The surface this binder covers is a patchwork of loops and helices on a RidA family protein from Gammaproteobacteria, with aromatic side chains set among polar and acidic ones. The binder is an 80-residue helical miniprotein. All structures and binding effects here are computed, and none has been checked by experiment.

Target sequence: MSTFTPVIPQGMETYYNDYQFAPAVRSGDLMIISGQLGFNPDGSLPTEPASQIHNAFQAIGYILQSEGLDFDSVIAIDSFHVGDMHQQFQLMIGEKATFIAEPHPAWTAVGVASLAMPEALVEIKVTARIS

Starting binder: MASKSVELLKKVIEKFERGEKDAEAILEDFEELKKEMKKEGVKDEDYYALDYIYLFWRHFGRSPTIYKNFKKLLKRLEKQ

Co-folded model of the target and the binder:
Amino acid sequence: MSTFTPVIPQGMETYYNDYQFAPAVRSGDLMIISGQLGFNPDGSLPTEPASQIHNAFQAIGYILQSEGLDFDSVIAIDSFHVGDMHQQFQLMIGEKATFIAEPHPAWTAVGVASLAMPEALVEIKVTARIS
Amino acid sequence: MASKSVELLKKVIEKFERGEKDAEAILEDFEELKKEMKKEGVKDEDYYALDYIYLFWRHFGRSPTIYKNFKKLLKRLEKQ
Repeated sequence: MSTFTPVIPQGMETYYNDYQFAPAVRSGDLMIISGQLGFNPDGSLPTEPASQIHNAFQAIGYILQSEGLDFDSVIAIDSFHVGDMHQQFQLMIGEKATFIAEPHPAWTAVGVASLAMPEALVEIKVTARIS
Repeated sequence: MASKSVELLKKVIEKFERGEKDAEAILEDFEELKKEMKKEGVKDEDYYALDYIYLFWRHFGRSPTIYKNFKKLLKRLEKQ
């Protein structure tokens, strides 16, 4: 039977119940974390892309922690950026390095026309290996 | 005996129950509550849960799910 298990950290139930997607899912040895936006704790989105990148990684960290994982479990990153892709690629390298050490995960970074919130500049999706 | 964070959370929930539509109108209450929770050494997951309650209320408005999340957090804080 090929099924998956939703991962719904405390506080994130609204995504699942009201917007019909899981914050993450577990399937076999993998956990797939839905793309995270870079909200501040007060619910605003910072104007600086680096701050949104940092905040998105912090949200990913919370989801990993809810399943007893940390950033050492991350094997792939997909990042989606609005605006200057050259600038954001460099900012992403710097911010990612503060969370993830070697071995480096797979990474795809692309520019997109928009994201779900008008002020959103980055969305980061992560795949982790459960051990 | 209720802790300070429990007292503050009950006040925020009361505002929600009375129909407050604008989460930004209670931002100072949320900040005070987070400050007290940190002083009391609550678990990280409870701290983050409060952040997500505010985030969802701010961007998506009032919902039964947000209310349930408030009540769930209250029960957790009351057990410490």

## Round 1: Positions 56 and 60

Problem: What follows from F56M and F60T, both in the binder's third helix?

Solution: Predicted binding is reduced. Binder Phe56 lies against target Met12, Thr14 and Tyr15, and Phe60 against target Tyr19. Without these rings the binder cannot be placed reliably, though neither mutation can be singled out.

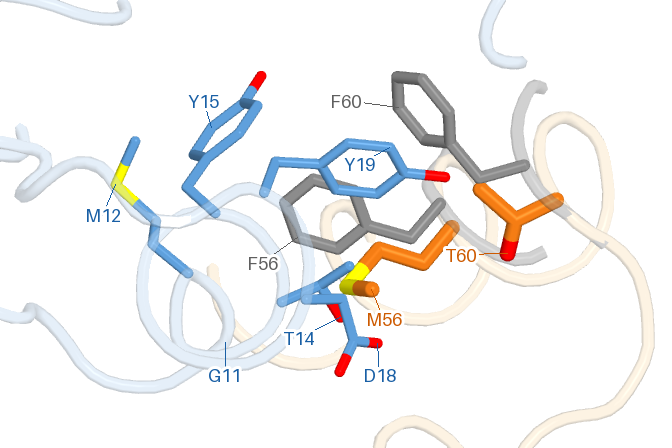
F56M and F60T, overlaid on the earlier pose near target Tyr15 and Tyr19, with old side chains gray, new ones orange and target residues blue. Throughout, dashed lines are the polar contacts of just the one model drawn; some don't hold up in repeat predictions, and the text doesn't count them.

## Round 2: Position 59

Problem: How does H59Y, in the same helix, fare?

Solution: Computed binding goes down. Binder His59 touches target Phe39, Gly43 and Met117 and hydrogen-bonds to the Gly43 backbone. With tyrosine the binding mode is uncertain, leaving the cause unclear.

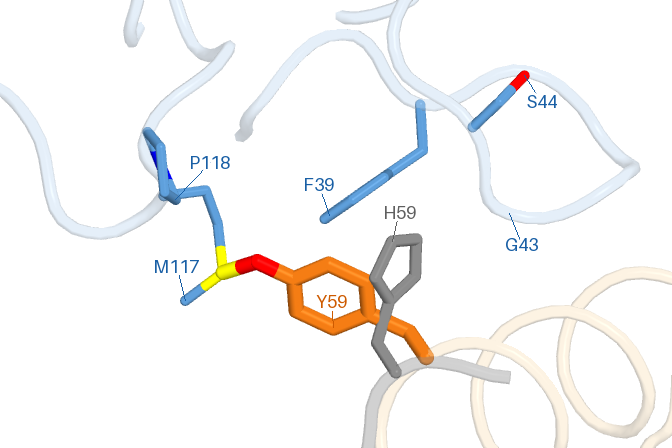
H59Y near target Phe39, Gly43 and Met117.

## Round 3: Position 56

Problem: What does F56D do?

Solution: It is predicted to be damaging. No dependable complex emerges, perhaps because a charge is poorly accommodated where the ring covered target Met12, Thr14 and Tyr15.

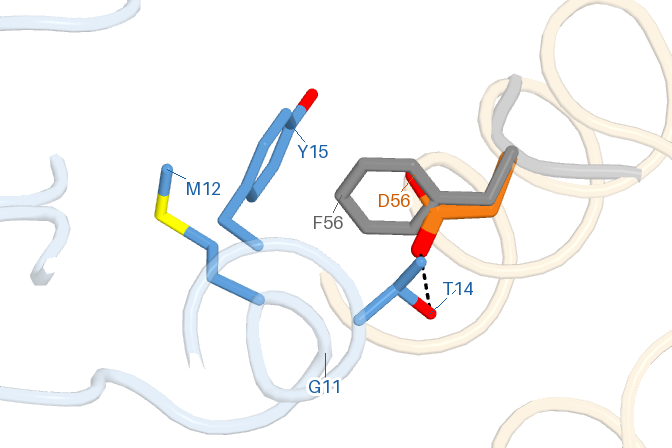
F56D near target Met12, Thr14 and Tyr15.

## Round 4: Position 31

Problem: Does E31H, in the second helix, matter?

Solution: Predicted binding is essentially unchanged. The glutamate has no lasting contact and histidine only grazes target Asp42, so the starting design stays.

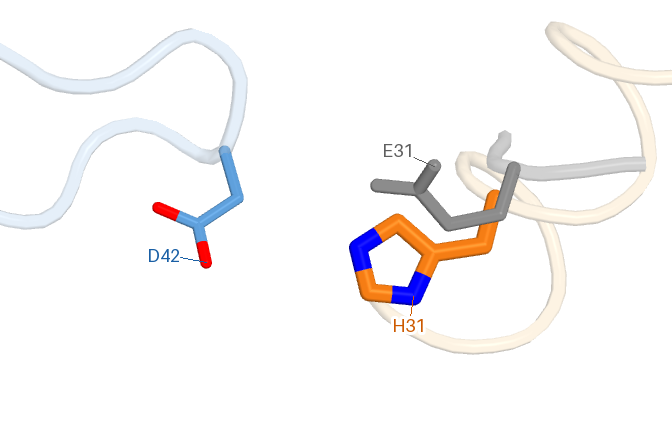
E31H near target Asp42.

## Round 5: Position 56

Problem: What about F56N?

Solution: Predicted binding is improved, making this the best design so far. Asparagine gives up target Met12, keeps Thr14 and Tyr15, and hydrogen-bonds to Tyr15. Binder Tyr52 and Phe60 now also reach that tyrosine, and binder Leu27 meets target Asp42, while binder Arg58 leaves target Ser44. Asparagine resembles aspartate in size but is neutral and can donate hydrogen bonds, which may explain their different outcomes.

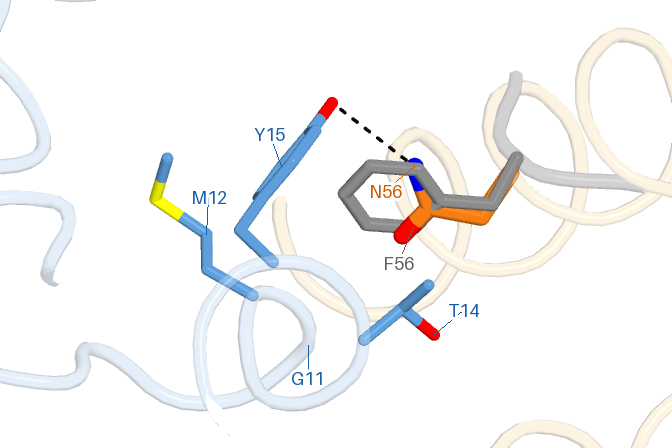
F56N near target Thr14 and Tyr15.

## Round 6: Positions 44 and 48

Problem: What happens with D44E and Y48W, early in the third helix?

Solution: Computed binding goes up, and both are kept. Binder Tyr48 rests on target Tyr62, whereas the broader tryptophan also covers Gln58 and Ala59. Either acid at position 44 merely brushes target Gln65, and binder Arg58 regains target Ser44. The larger ring is a plausible cause, but is not tested alone.

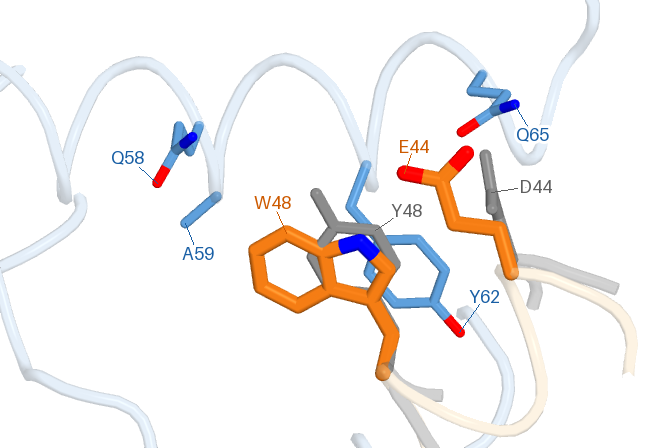
Y48W and D44E near target Gln58, Ala59, Tyr62 and Gln65.

## Round 7: Position 34

Problem: What comes of K34R, in the second helix?

Solution: Predicted binding holds steady, so lysine stays. Arginine settles against target Pro41, which lysine hardly reaches, and binder Phe30 joins it. Possibly offsetting this, binder Glu31 nears the like-charged target Asp42, and binder Asp46 loses its hydrogen bond to target Gln10.

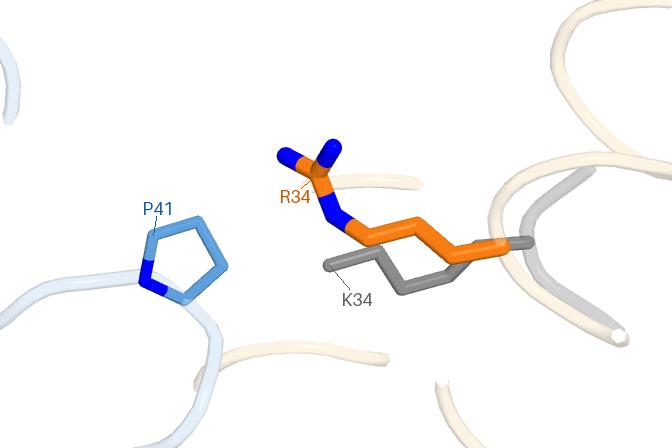
K34R near target Pro41.

## Round 8: Positions 51 and 52

Problem: How do D51F and Y52F affect the complex?

Solution: Predicted binding is stronger, and both carry forward. Binder Phe51 keeps the aspartate's contact with target Pro41 and adds Phe39. Binder Phe52, like the tyrosine, covers target Gly11, Met12, Tyr15 and Tyr62. A less polar face probably suits these rings, though the credit cannot be divided. The gain comes despite binder Asp46 losing its bond to target Gln10 and binder His59 easing off target Gly43.

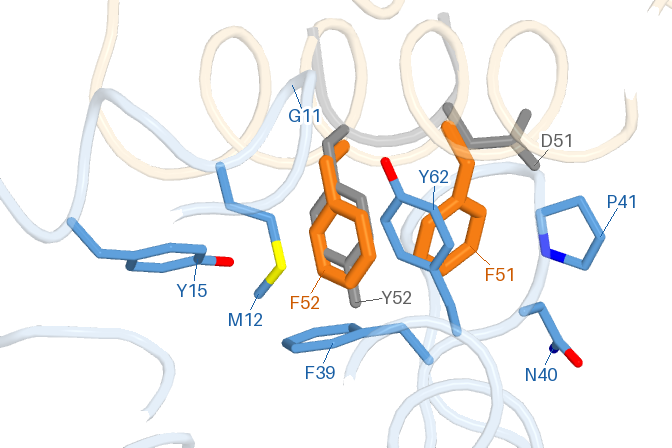
Y52F and D51F near target Met12, Tyr15, Phe39, Pro41 and Tyr62.

## Round 9: Position 59

Problem: What does H59Y do in this background?

Solution: It is predicted to be tolerated, but is not adopted. Tyrosine reproduces histidine's contacts with target Phe39 and Met117 and its bond to the Gly43 backbone. Binder Tyr54 and Arg58 slip from target Asp42 and Ser44, respectively. The contrast with round 2 suggests that the surrounding interface matters.

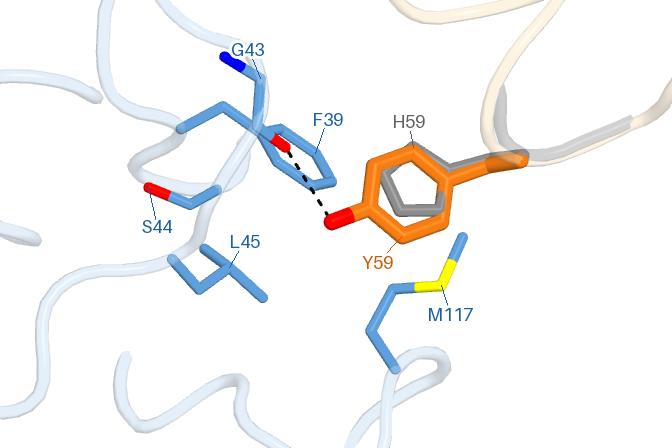
H59Y near target Phe39, Gly43 and Met117.

## Round 10: Position 31

Problem: What is the effect of E31L?

Solution: Computed binding stays level, and glutamate remains. Its faint contact with target Asp42 disappears, and leucine finds no steady partner.

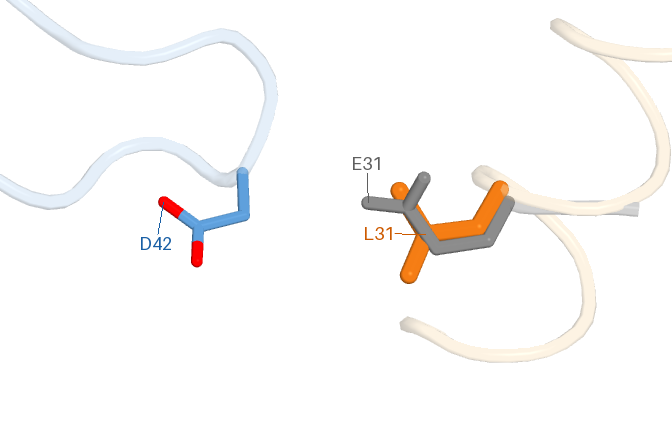
E31L near target Asp42.

## Round 11: Position 45

Problem: How does E45V, in the third helix, compare?

Solution: Predicted binding is about the same. Valine keeps the contact with target Gln10 and adds Tyr62, without enough benefit to be retained.

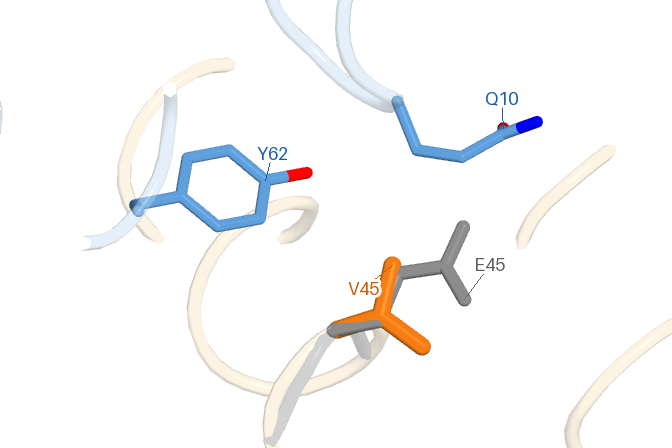
E45V near target Gln10 and Tyr62.

## Round 12: Position 55

Problem: What happens with L55W, midway along the third helix?

Solution: Predicted binding is sharply reduced. Binder Leu55 sits against target Phe39 and Gly43, and with tryptophan no trustworthy arrangement is found. The double ring is probably too bulky here.

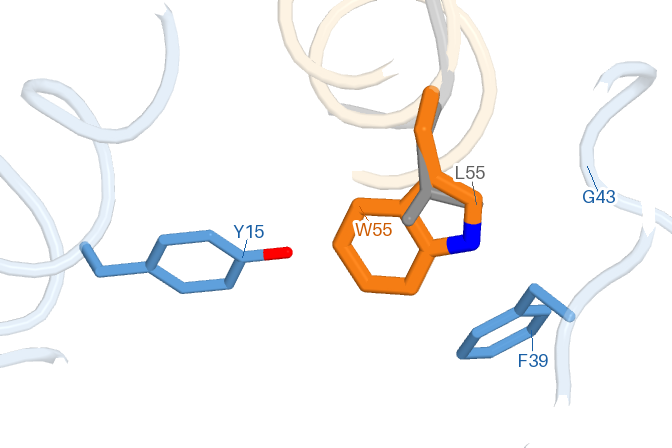
L55W near target Tyr15, Phe39 and Gly43.

## Round 13: Positions 27 and 31

Problem: What do L27I and E31K do in the second helix?

Solution: Predicted binding is effectively unchanged, and neither is kept. Isoleucine touches target Asp42 as leucine does, and binder Tyr54 gains a hydrogen bond to that residue's backbone. Lysine, despite its opposite charge, loses even glutamate's glancing contact with Asp42.

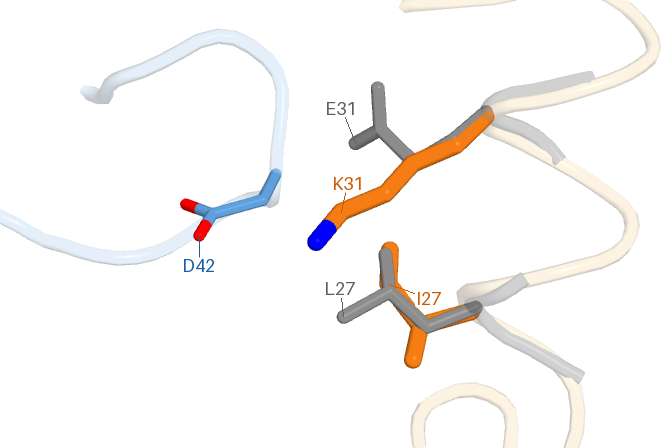
L27I and E31K near target Asp42.

## Round 14: Positions 27 and 55

Problem: What results from L27Y with L55N?

Solution: The pair is predicted to be tolerated, but does not displace the best design so far. Tyrosine maintains the contact with target Asp42, while asparagine keeps target Phe39 and loses Gly43. Binder Phe51 picks up target Asn40. Position 55 seems more sensitive to bulk than to polarity.

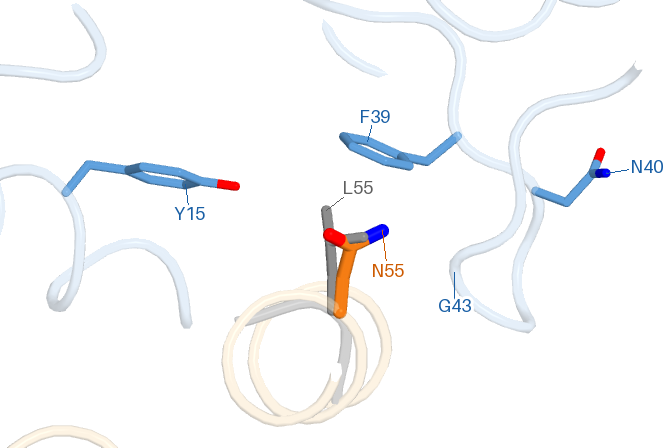
L55N near target Phe39, Asn40 and Gly43.

## Round 15: Position 34

Problem: How does K34R fare on the best design so far?

Solution: Predicted binding is improved, and arginine is kept. Lysine only skims target Pro41 and Asp42, whereas arginine lies against Pro41, and binder Phe51 extends to target Asn40. Phe51, absent in round 7, may help arginine enclose this target loop.

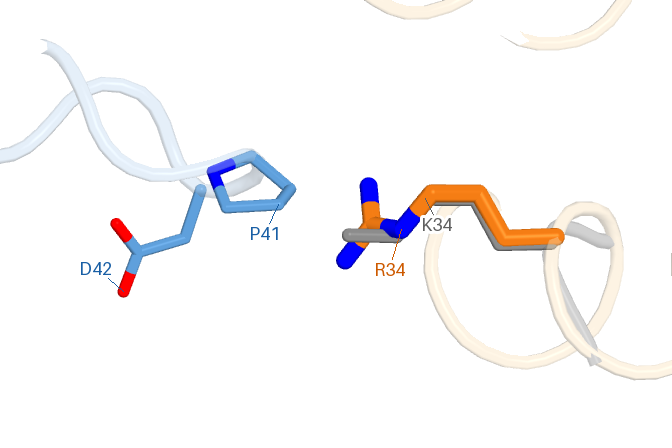
K34R near target Pro41 and Asp42.

## Round 16: Position 45

Problem: Does the charge reversal E45R matter?

Solution: Computed binding hardly moves, so glutamate stays. Both side chains rest on target Gln10, a contact apparently indifferent to charge.

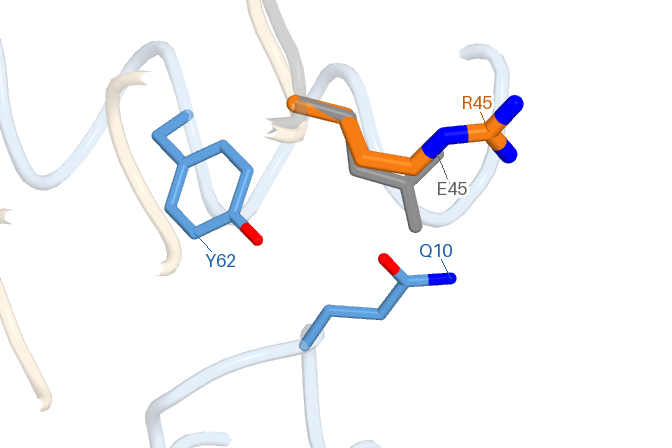
E45R near target Gln10 and Tyr62.

## Round 17: Position 1

Problem: What about M1G, at the binder's amino terminus?

Solution: Predicted binding is unaffected, and methionine remains. Neither residue engages the target steadily.

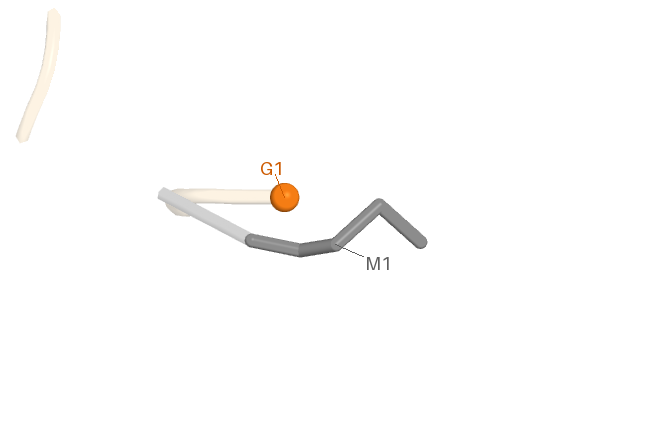
M1G, with no target residue close enough to draw.

## Round 18: Positions 33 and 59

Problem: What follows when L33A, in the second helix, accompanies H59Y?

Solution: Predicted binding is weaker, and both are dropped. Position 33 makes no steady target contact either way. Tyrosine preserves histidine's contacts with target Phe39, Met117 and the Gly43 backbone, but binder Phe51 loses target Asn40. Alanine might loosen the binder's own packing, yet tyrosine's mixed history leaves the cause open.

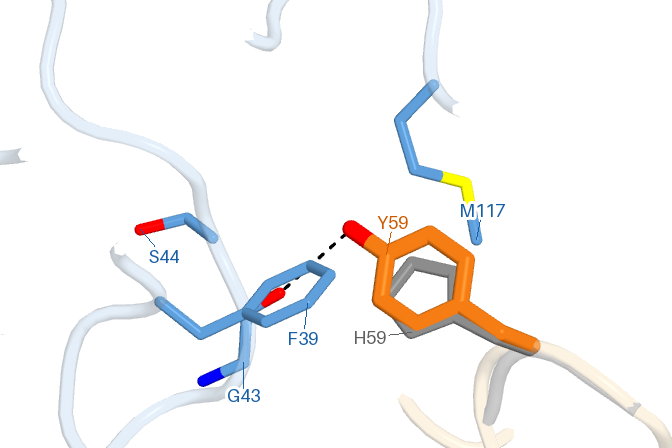
H59Y near target Phe39, Gly43 and Met117.

## What the target wants

The best design overall comes from round 15 and carries K34R, D44E, Y48W, D51F, Y52F and F56N. Its predicted binding is far stronger than the starting design's, and its interface is modeled with confidence.

Final binder: MASKSVELLKKVIEKFERGEKDAEAILEDFEELRKEMKKEGVKEEDYWALFFIYLNWRHFGRSPTIYKNFKKLLKRLEKQ

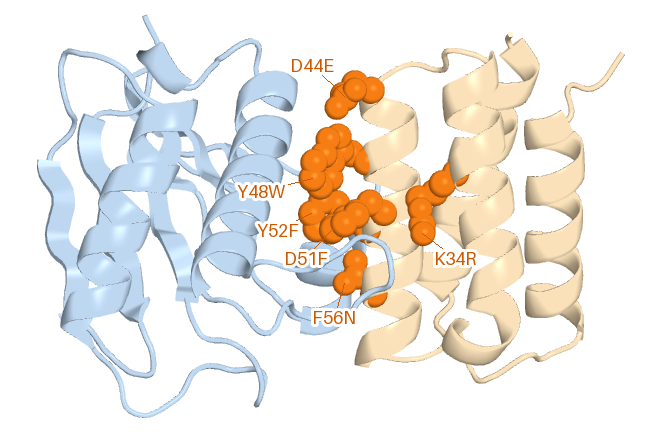
The final complex, with the target pale blue, the binder pale orange and side chains that differ from the start as orange spheres.

The predictions favor an aromatic face on the binder's third helix: Trp48 over target Gln58, Ala59 and Tyr62, Phe52 across target Gly11, Met12, Tyr15 and Tyr62, and Phe60 against target Tyr15 and Tyr19. Within that face, they prefer a small neutral amide, Asn56, bonded to target Tyr15.

Along the target loop from Phe39 to Gly43, they favor binder Phe51 with Arg34, a modestly sized residue at 55, and His59, which joins Arg58 in bonding to the loop's backbone. Polar contacts, untested by mutation, complete the modeled interface: binder Asp46 and Arg76 with target Gln10, binder Thr65 with target Asp18, and binder Lys72 with target Glu13.

The predictions argue against tryptophan at binder position 55, aspartate at 56, and the pairs F56M with F60T and L33A with H59Y. Tyrosine at 59 is neutral at best, and the substitutions tried at 1, 27, 31 and 45 bring no predicted gain.